Sequence changes in a minibinder against a Proteus mirabilis DUF4365 protein

The starting design was a helical minibinder of 77 residues, modelled with its third helix lying across a largely hydrophobic face of the target, a DUF4365 domain-containing protein from Proteus mirabilis. All structures and effects on binding were inferred from computer predictions, not measured.

Target sequence: MNTNLGMTYLEKVAHGNAGEFYFAYWISNKFVWPCRILDIDMGLDAQVEIYDDKNNSTGMFIGIQVKTTAKTLDESPSISVPLKNIVYWESISDPIILIRVCLNNGKKTPSLYWQHLNKKKLKNNIKKGNESISFNSQKKIN

Starting binder sequence: MSRRRFRRLTLEEAVEYLAEEYGVEDKDLLRRVVRRFGLRDLNEMEVLFSLIEIVAEHRGMTVEEVAEAIMGAERGR

Here is the predicted structure of the unmutated complex.
Amino acid sequence: MNTNLGMTYLEKVAHGNAGEFYFAYWISNKFVWPCRILDIDMGLDAQVEIYDDKNNSTGMFIGIQVKTTAKTLDESPSISVPLKNIVYWESISDPIILIRVCLNNGKKTPSLYWQHLNKKKLKNNIKKGNESISFNSQKKIN
Amino acid sequence: MSRRRFRRLTLEEAVEYLAEEYGVEDKDLLRRVVRRFGLRDLNEMEVLFSLIEIVAEHRGMTVEEVAEAIMGAERGR
């Protein structure tokens, strides 16, 4: 039990923030597309908007969810998420990408893995009550 | 293990792979995309083109049409 009455900053919150900022850095630096970190946590962490090579909006959006671990992918190959989040993602019109950020125990720069949460996959999870989502080490961004 | 996906491809290797994998006929468009985004290996190509493919399916467009939109399709002359 934590008996400190003052401010506390949990390591898992810090790691979550690091993951979101690292993904936002990567997409902004590599694709030069805006990555809007969402202040209100309604089950998405960010929204990416595709911009063209003249820096004009295309109106095409991608929803982003980030799940961060301090570990490597091998040490933490899957996540558990509440079914309510899966139901929410299934309801969203825009495509949803789930990003796994592995901080690699601080031994090297973070690794980013990804997958599309397509509607068929989400509906199957909902039908089976399956709260587990696994990542493929071959679907790596960086 | 997955080091093949991080091997640098030449511009032409990248263009040929993308044309075949994603059914894009306009290879000059692909060259522009590869150069614009600095795509170096299969991983980066798959990230970008998988996103393009996902968006294309969502909007009822072809991969080529989305890539053209991203490159600010040039008209005239």

Along the binder's third helix, Val47, Leu48, Ser50, Leu51, Ile54 and Val55 covered a surface formed by the target's Trp26, Phe31, Trp33, Met60, Ile62, Pro95, Ile97, Trp114, His116 and Ile141. Binder Phe37, Gly38 and Glu44 gathered around target Lys30, while the fourth helix reached target Ile50, Asp53 and Met60. Every replacement below was made in the binder, and each mutant was compared with the working design, the best one found up to that point.

Mutant 1. The replacement p.Ala69Glu changed a fourth-helix alanine that only grazed target Asp52, Thr58 and Met60. Its predicted effect on binding was essentially nil, and it was not kept. The glutamate grazed the same residues, suggesting that this spot lay too near the rim for added length and charge to matter.

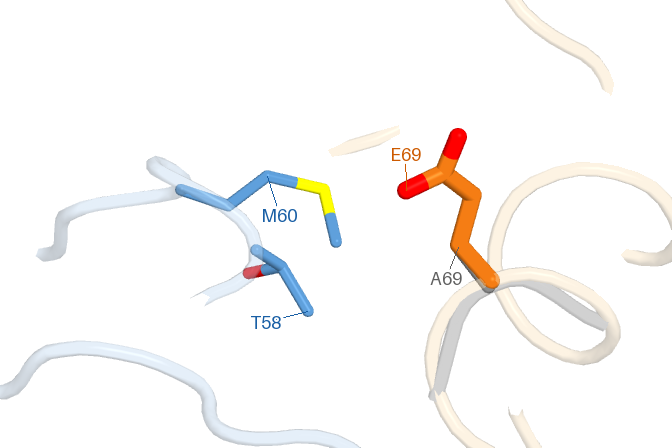
The replacement p.Ala69Glu beside target Thr58 and Met60, with the old side chain in gray, the new one in orange and target residues in blue. The close-ups each come from a single predicted structure, whose polar contacts are dashed; only those that persist from model to model count as bonds in the text.

Mutant 2. In p.Asn43Phe, the outgoing third-helix asparagine had hydrogen-bonded to the backbone of target Lys140. With the phenylalanine included, the binder was predicted to underperform the working design, so asparagine stayed. The ring rested against Lys140 but could not hydrogen-bond to it. New contacts elsewhere, from binder Arg36 to target Asp53 and from binder His58 to target Ser93 and Asp94, did not compensate. A small polar side chain probably suited this stretch of target backbone better.

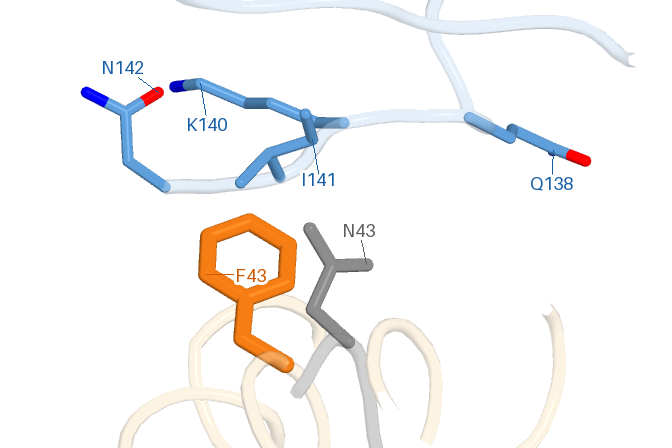
The replacement p.Asn43Phe with target Gln138, Lys140, Ile141 and Asn142.

Mutant 3. Next came p.Ser2Ala, in the binder's N-terminal loop, where the serine just brushed target Gln138. Predicted binding was unaffected, and the change was dropped. Alanine made the same faint contact, so the serine hydroxyl had apparently contributed little.

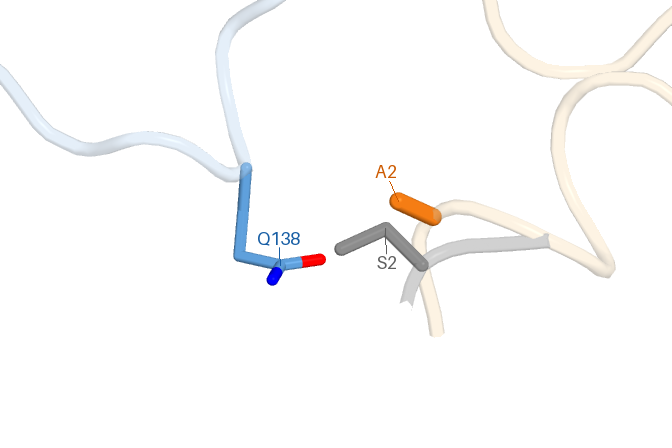
The replacement p.Ser2Ala near target Gln138.

Mutant 4. The replacement p.Glu46Gln removed the charge from a third-helix residue at the fringe of target Trp114. Engagement with the target was expected to remain steady, and glutamate was retained. Glutamine, of nearly the same shape, was equally peripheral to Trp114, and the charge seemed dispensable.

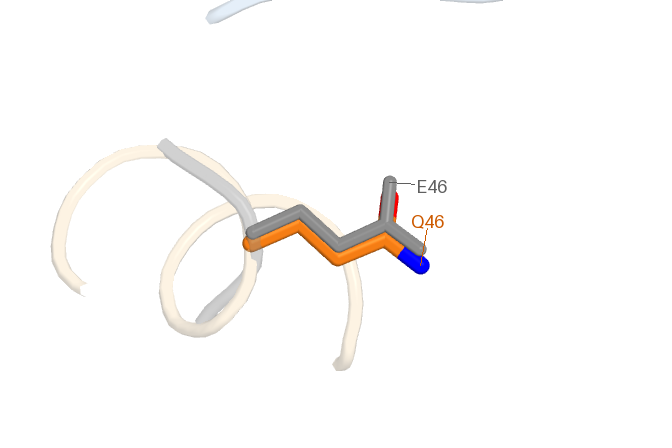
The replacement p.Glu46Gln, with no target residue near enough to be drawn.

Mutant 5. In p.Ile70Tyr, the original fourth-helix isoleucine had packed against target Ile50 and shared a backbone-to-backbone hydrogen bond with target Asp53. Were the tyrosine adopted, the prediction was that the target would be held far more weakly, so it was rejected. The mutant could not be placed on the target with confidence, leaving no new contacts to interpret. One possibility was that a bulky ring did not fit where the two backbones approached so closely.

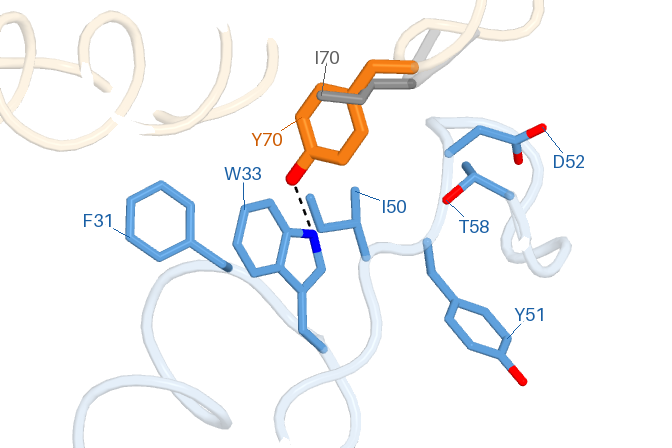
The replacement p.Ile70Tyr among target Phe31, Trp33, Ile50, Tyr51, Asp52 and Thr58.

Mutant 6. The replacement p.His58Asn lay late in the third helix, where histidine hydrogen-bonded to the backbone of target Ser93 and leaned on target Pro95. The binder carrying it was predicted to outbind the working design, and it became the new working design. Asparagine preserved both interactions, so the contacts alone did not explain the gain. Its compact amide may have reached the target loop more comfortably than the histidine ring.

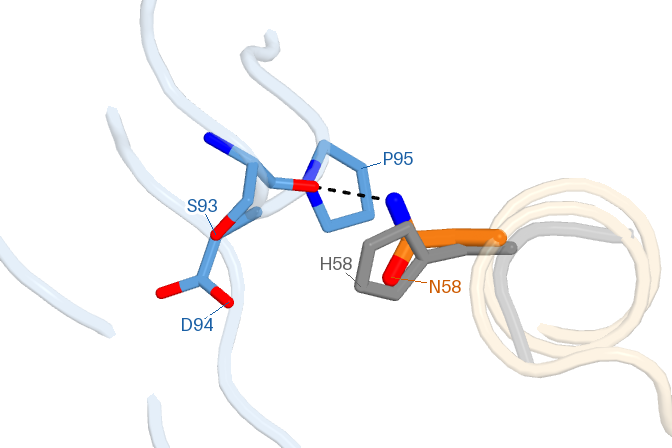
The replacement p.His58Asn beside target Ser93, Asp94 and Pro95.

Mutant 7. In p.Ile54Val, a third-helix isoleucine touching target Pro95, Trp114 and His116 was shortened by one carbon. The computed effect on binding was unfavorable, and isoleucine stayed. Valine still met Pro95 and His116 but no longer reached Trp114. The smaller side chain probably left this part of the interface less well filled.

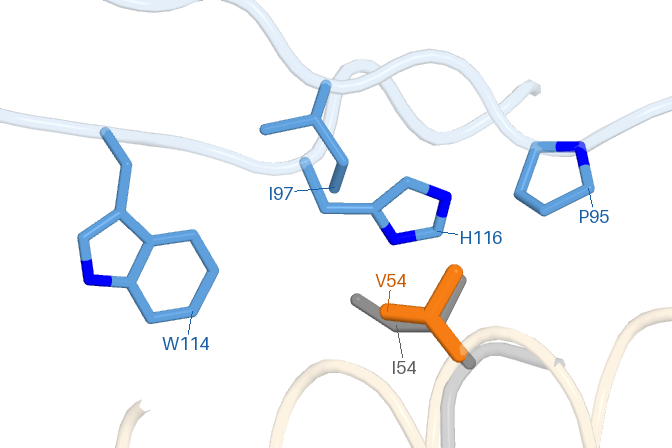
The replacement p.Ile54Val with target Pro95, Ile97, Trp114 and His116.

Mutant 8. The replacement p.Glu64Gln neutralized a fourth-helix glutamate that had no lasting contact with the target. With it included, predicted binding tracked the working design closely, and it was not adopted. Glutamine also stayed clear of the target, which likely explained the indifference. Binder Val47 lost its contact with target Ile141 at no evident cost.

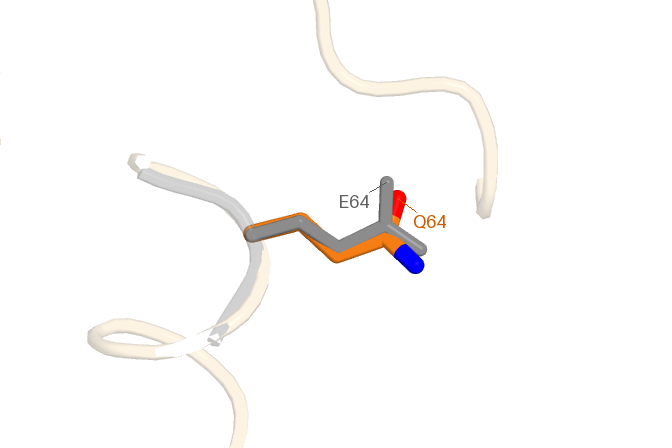
The replacement p.Glu64Gln, with no target residue within drawing range.

Mutant 9. The combination p.Asn43Phe/p.Arg59Lys/p.Ile70Phe was examined next. Beforehand, Asn43 had hydrogen-bonded to the backbone of target Lys140 and Ile141, Arg59 had lain against target Met60, and Ile70 had kept its contacts with target Ile50 and Asp53. Predicted binding was greatly diminished, and the whole set was discarded. Phe43 and Lys59 only skimmed the target. Phe70 packed against target Trp33, Ile50 and Met60, but the backbone bond to Asp53 was gone. Binder Val55 and Val66 also parted from target Ile62 and Met60, respectively. The ring at 70 may have displaced the fourth helix, consistent with the tyrosine result, but Phe43 had already been unfavorable alone and the blame could not be apportioned.

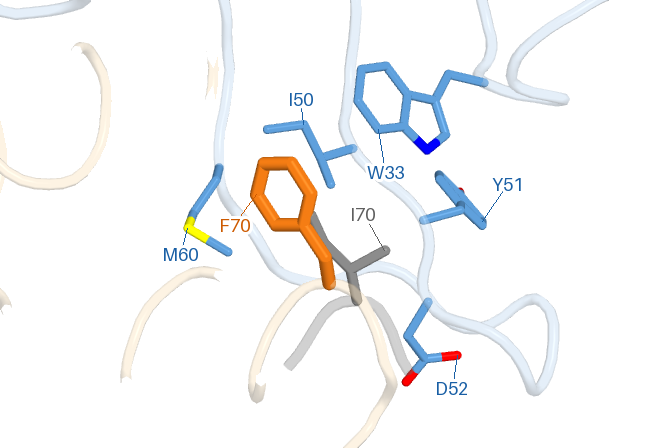
The replacement p.Ile70Phe among target Trp33, Ile50, Tyr51, Asp52 and Met60.

Mutant 10. The replacement p.Glu46Phe returned to a glutamate that, in the current working design, formed a salt bridge with target Lys139. This mutant's engagement with the target was predicted to hold steady, and it was not carried forward. Phenylalanine gave up the salt bridge and only brushed target Trp114. As with glutamine, losing the charge cost little, perhaps because ion pairs at a water-exposed edge are often weak.

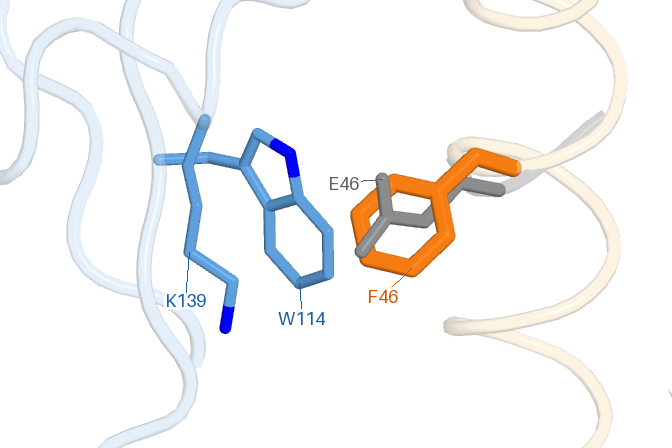
The replacement p.Glu46Phe near target Trp114 and Lys139.

Mutant 11. In p.Phe37Tyr, a hydroxyl was added to a second-helix ring that packed against target Phe31 and Trp33, while the residue's backbone hydrogen-bonded to target Lys30. With tyrosine adopted, the target was expected to be held more tightly, and this mutant became the working design. Tyr37 kept the Lys30 bond and the Phe31 packing and gained a hydrogen bond to Trp33. The likely advantage was a polar interaction added without giving up the aromatic ring.

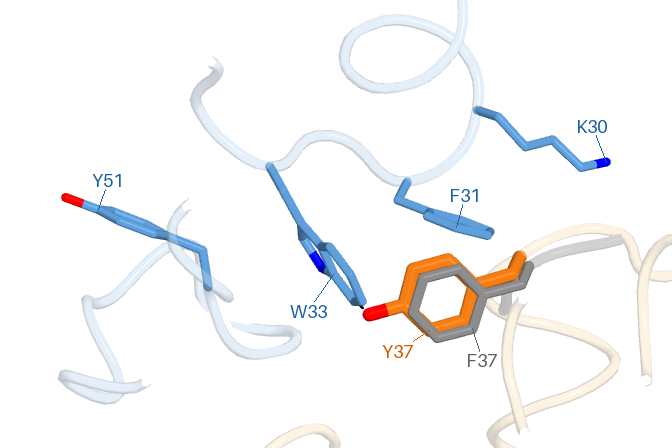
The replacement p.Phe37Tyr with target Lys30, Phe31, Trp33 and Tyr51.

Mutant 12. The combination p.Leu18Ala/p.Tyr22Phe/p.Gly38Asn altered two first-helix residues with no persistent target contact and a loop glycine whose backbone hydrogen-bonded to target Lys30. This binder was predicted to outbind the working design, and all three replacements were carried forward. Ala18 and Phe22 remained away from the target, and Asn38 kept the backbone bond. Elsewhere, binder Glu46 paired with target Lys139, Val47 reached target Trp114 and Leu51 reached target Ile62. Meanwhile, binder Asn43 lost its hydrogen bonds to the target backbone, and Ile54 lost touch with Trp114. The third helix may have settled a little differently, but no single replacement could be credited.

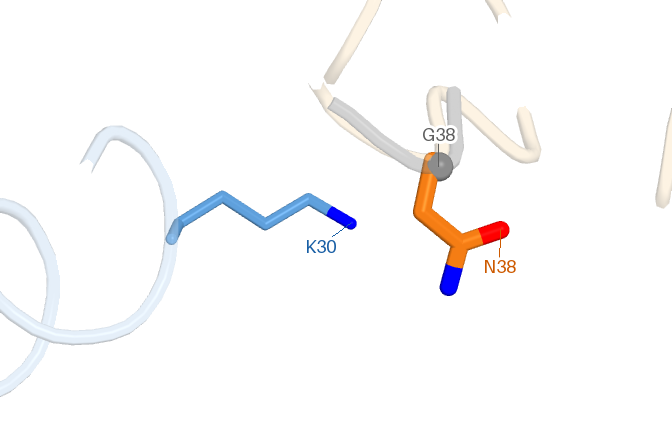
The replacement p.Gly38Asn beside target Lys30.

Mutant 13. The replacement p.Leu11Glu put a charge on the first helix, in place of a leucine that did not consistently touch the target. Its computed effect on binding was negligible, and leucine remained. The glutamate found no target partner either. The salt bridge between binder Glu46 and target Lys139 disappeared, again suggesting that this pair mattered little.

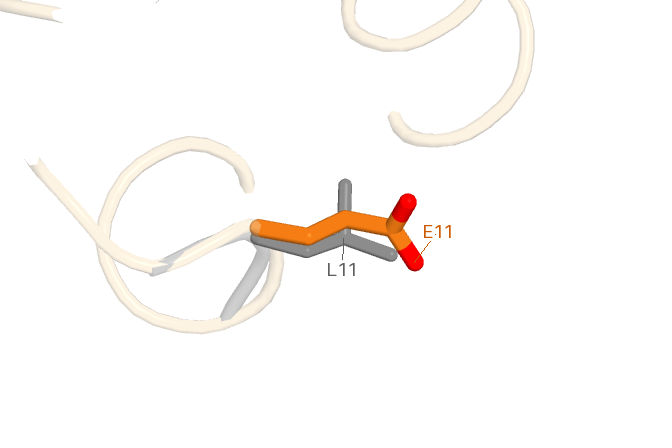
The replacement p.Leu11Glu, with no target residue close enough to appear.

Mutant 14. In p.Phe6Tyr, the original ring in the N-terminal loop had rested on target Lys140 and Asn142. With tyrosine included, the binder was expected to stay level with the working design, which was left unchanged. Tyr6 packed on Asn142 and hydrogen-bonded to its backbone, but no longer rested on Lys140. Binder Asn43 regained its hydrogen bonds and Ile54 its contact with target Trp114, while binder Val47 and Leu51 lost target Trp114 and Ile62, respectively. These exchanges may have cancelled out, a reminder that a new hydrogen bond need not be a net gain.

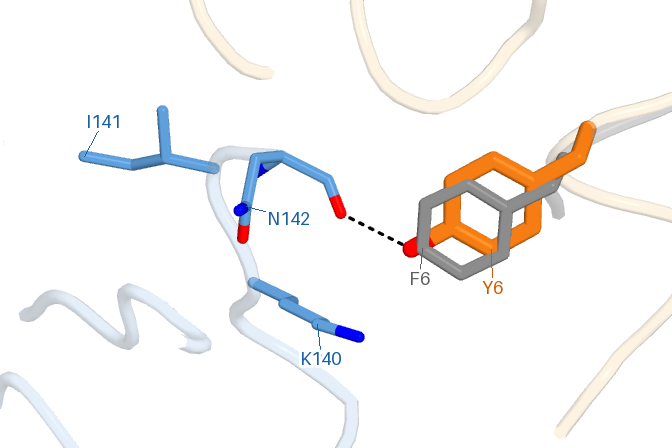
The replacement p.Phe6Tyr with target Lys140, Ile141 and Asn142.

Mutant 15. Next came p.Val47Thr, at a third-helix valine nestled among target Trp26, Phe31, Trp114 and Ile141. Modelled binding was about unchanged, and valine was kept. Threonine retained all these contacts except Trp114, which binder Ile54 picked up. The binder's Glu46 salt bridge and the contact between its Leu51 and target Ile62 also lapsed. Threonine shares valine's branched shape, which apparently mattered more here than being wholly nonpolar.

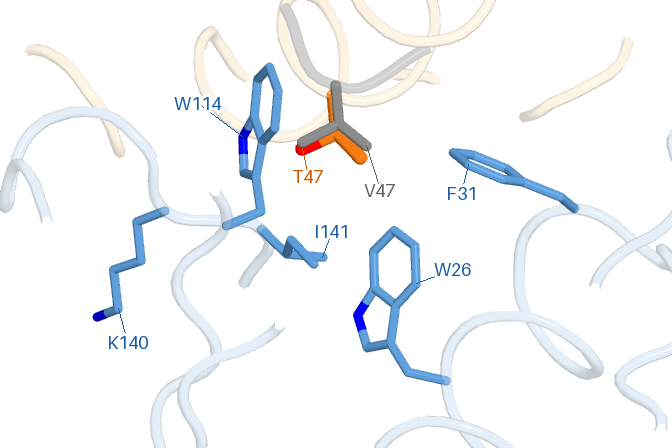
The replacement p.Val47Thr among target Trp26, Phe31, Trp114, Lys140 and Ile141.

Mutant 16. The replacement p.Tyr37Leu exchanged a tyrosine that packed on target Phe31 and Trp33, hydrogen-bonded to Trp33 and made a backbone bond to target Lys30. Engagement with the target was predicted to fade sharply, so tyrosine stayed. Leucine held on to Phe31 alone, and a new contact between binder Arg36 and target Asp53 did not make up the loss. Since phenylalanine had also reached Trp33 and Lys30, the site seemed to need an aromatic ring's reach and flat face, with the hydroxyl as a further benefit.

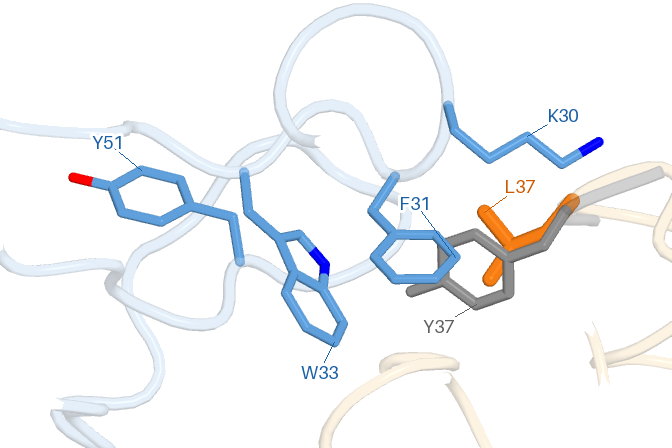
The replacement p.Tyr37Leu with target Lys30, Phe31, Trp33 and Tyr51.

Mutant 17. In p.Ile54Leu, an isoleucine now lying against target Pro95 and His116 was swapped for its isomer. Were leucine adopted, the target was expected to be held about equally tightly, and isoleucine was retained. Leucine made the same contacts, while binder Glu46 came to rest on target Trp114 and binder Asn58 lost its bond to target Ser93. Taken with the valine result, this suggested that volume counted for more than branching at position 54.

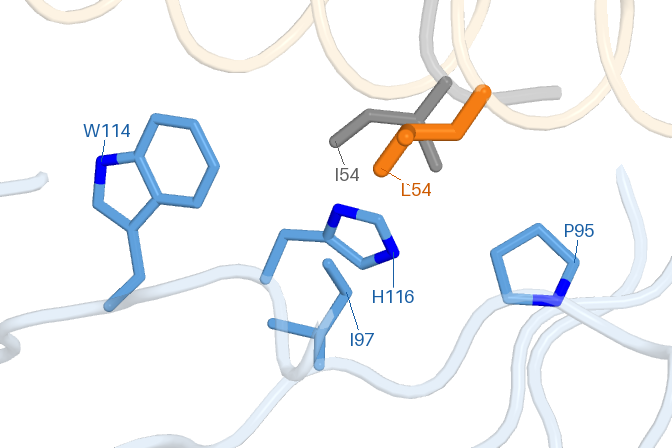
The replacement p.Ile54Leu with target Pro95, Ile97, Trp114 and His116.

The best design overall was mutant 12, which differed from the start by p.Leu18Ala/p.Tyr22Phe/p.Phe37Tyr/p.Gly38Asn/p.His58Asn. It was predicted to bind far better than the starting design, and its interface was modelled with confidence. That interface also included a salt bridge between binder Arg32 and target Asp53.

Final binder sequence: MSRRRFRRLTLEEAVEYAAEEFGVEDKDLLRRVVRRYNLRDLNEMEVLFSLIEIVAENRGMTVEEVAEAIMGAERGR

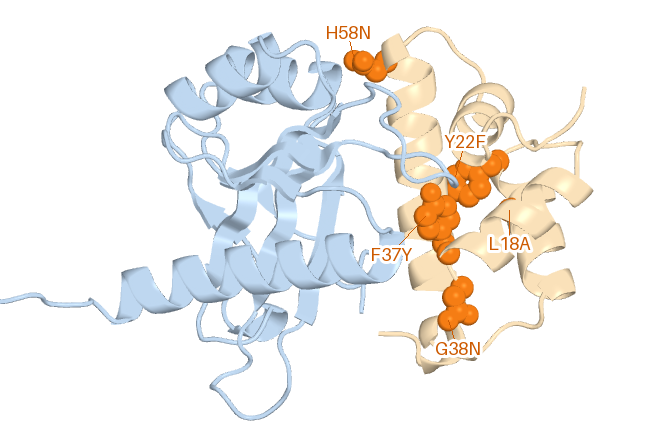
The whole final complex, with the target in pale blue, the binder in pale orange and the side chains that differ from the start as orange spheres.

For this target, the predictions favored a mostly nonpolar third helix, with binder Val47, Leu48, Leu51, Ile54 and Val55 covering the target surface from Trp26 and Phe31 to Met60 and Pro95. Position 54 did best with the bulk of isoleucine or leucine, and position 47 accepted either valine or threonine. Leu48, Leu51 and Val55 were never varied, so their role rested on modelled contacts alone.

Around that core, the predictions favored an aromatic residue at binder position 37, preferably tyrosine, against target Phe31 and Trp33. They preferred asparagine to histidine at 58, beside target Ser93 and Pro95, and isoleucine at 70, where the binder's backbone met target Asp53. Asparagine also beat phenylalanine at 43, although its hydrogen bonds came and went. Ala18, Phe22 and Asn38 were favored only as a set, and the replacements tried at 2, 6, 11, 46, 64 and 69 made little difference. The choices to avoid, by these predictions, were leucine at 37, phenylalanine at 43, valine at 54, and tyrosine, or possibly any large ring, at 70.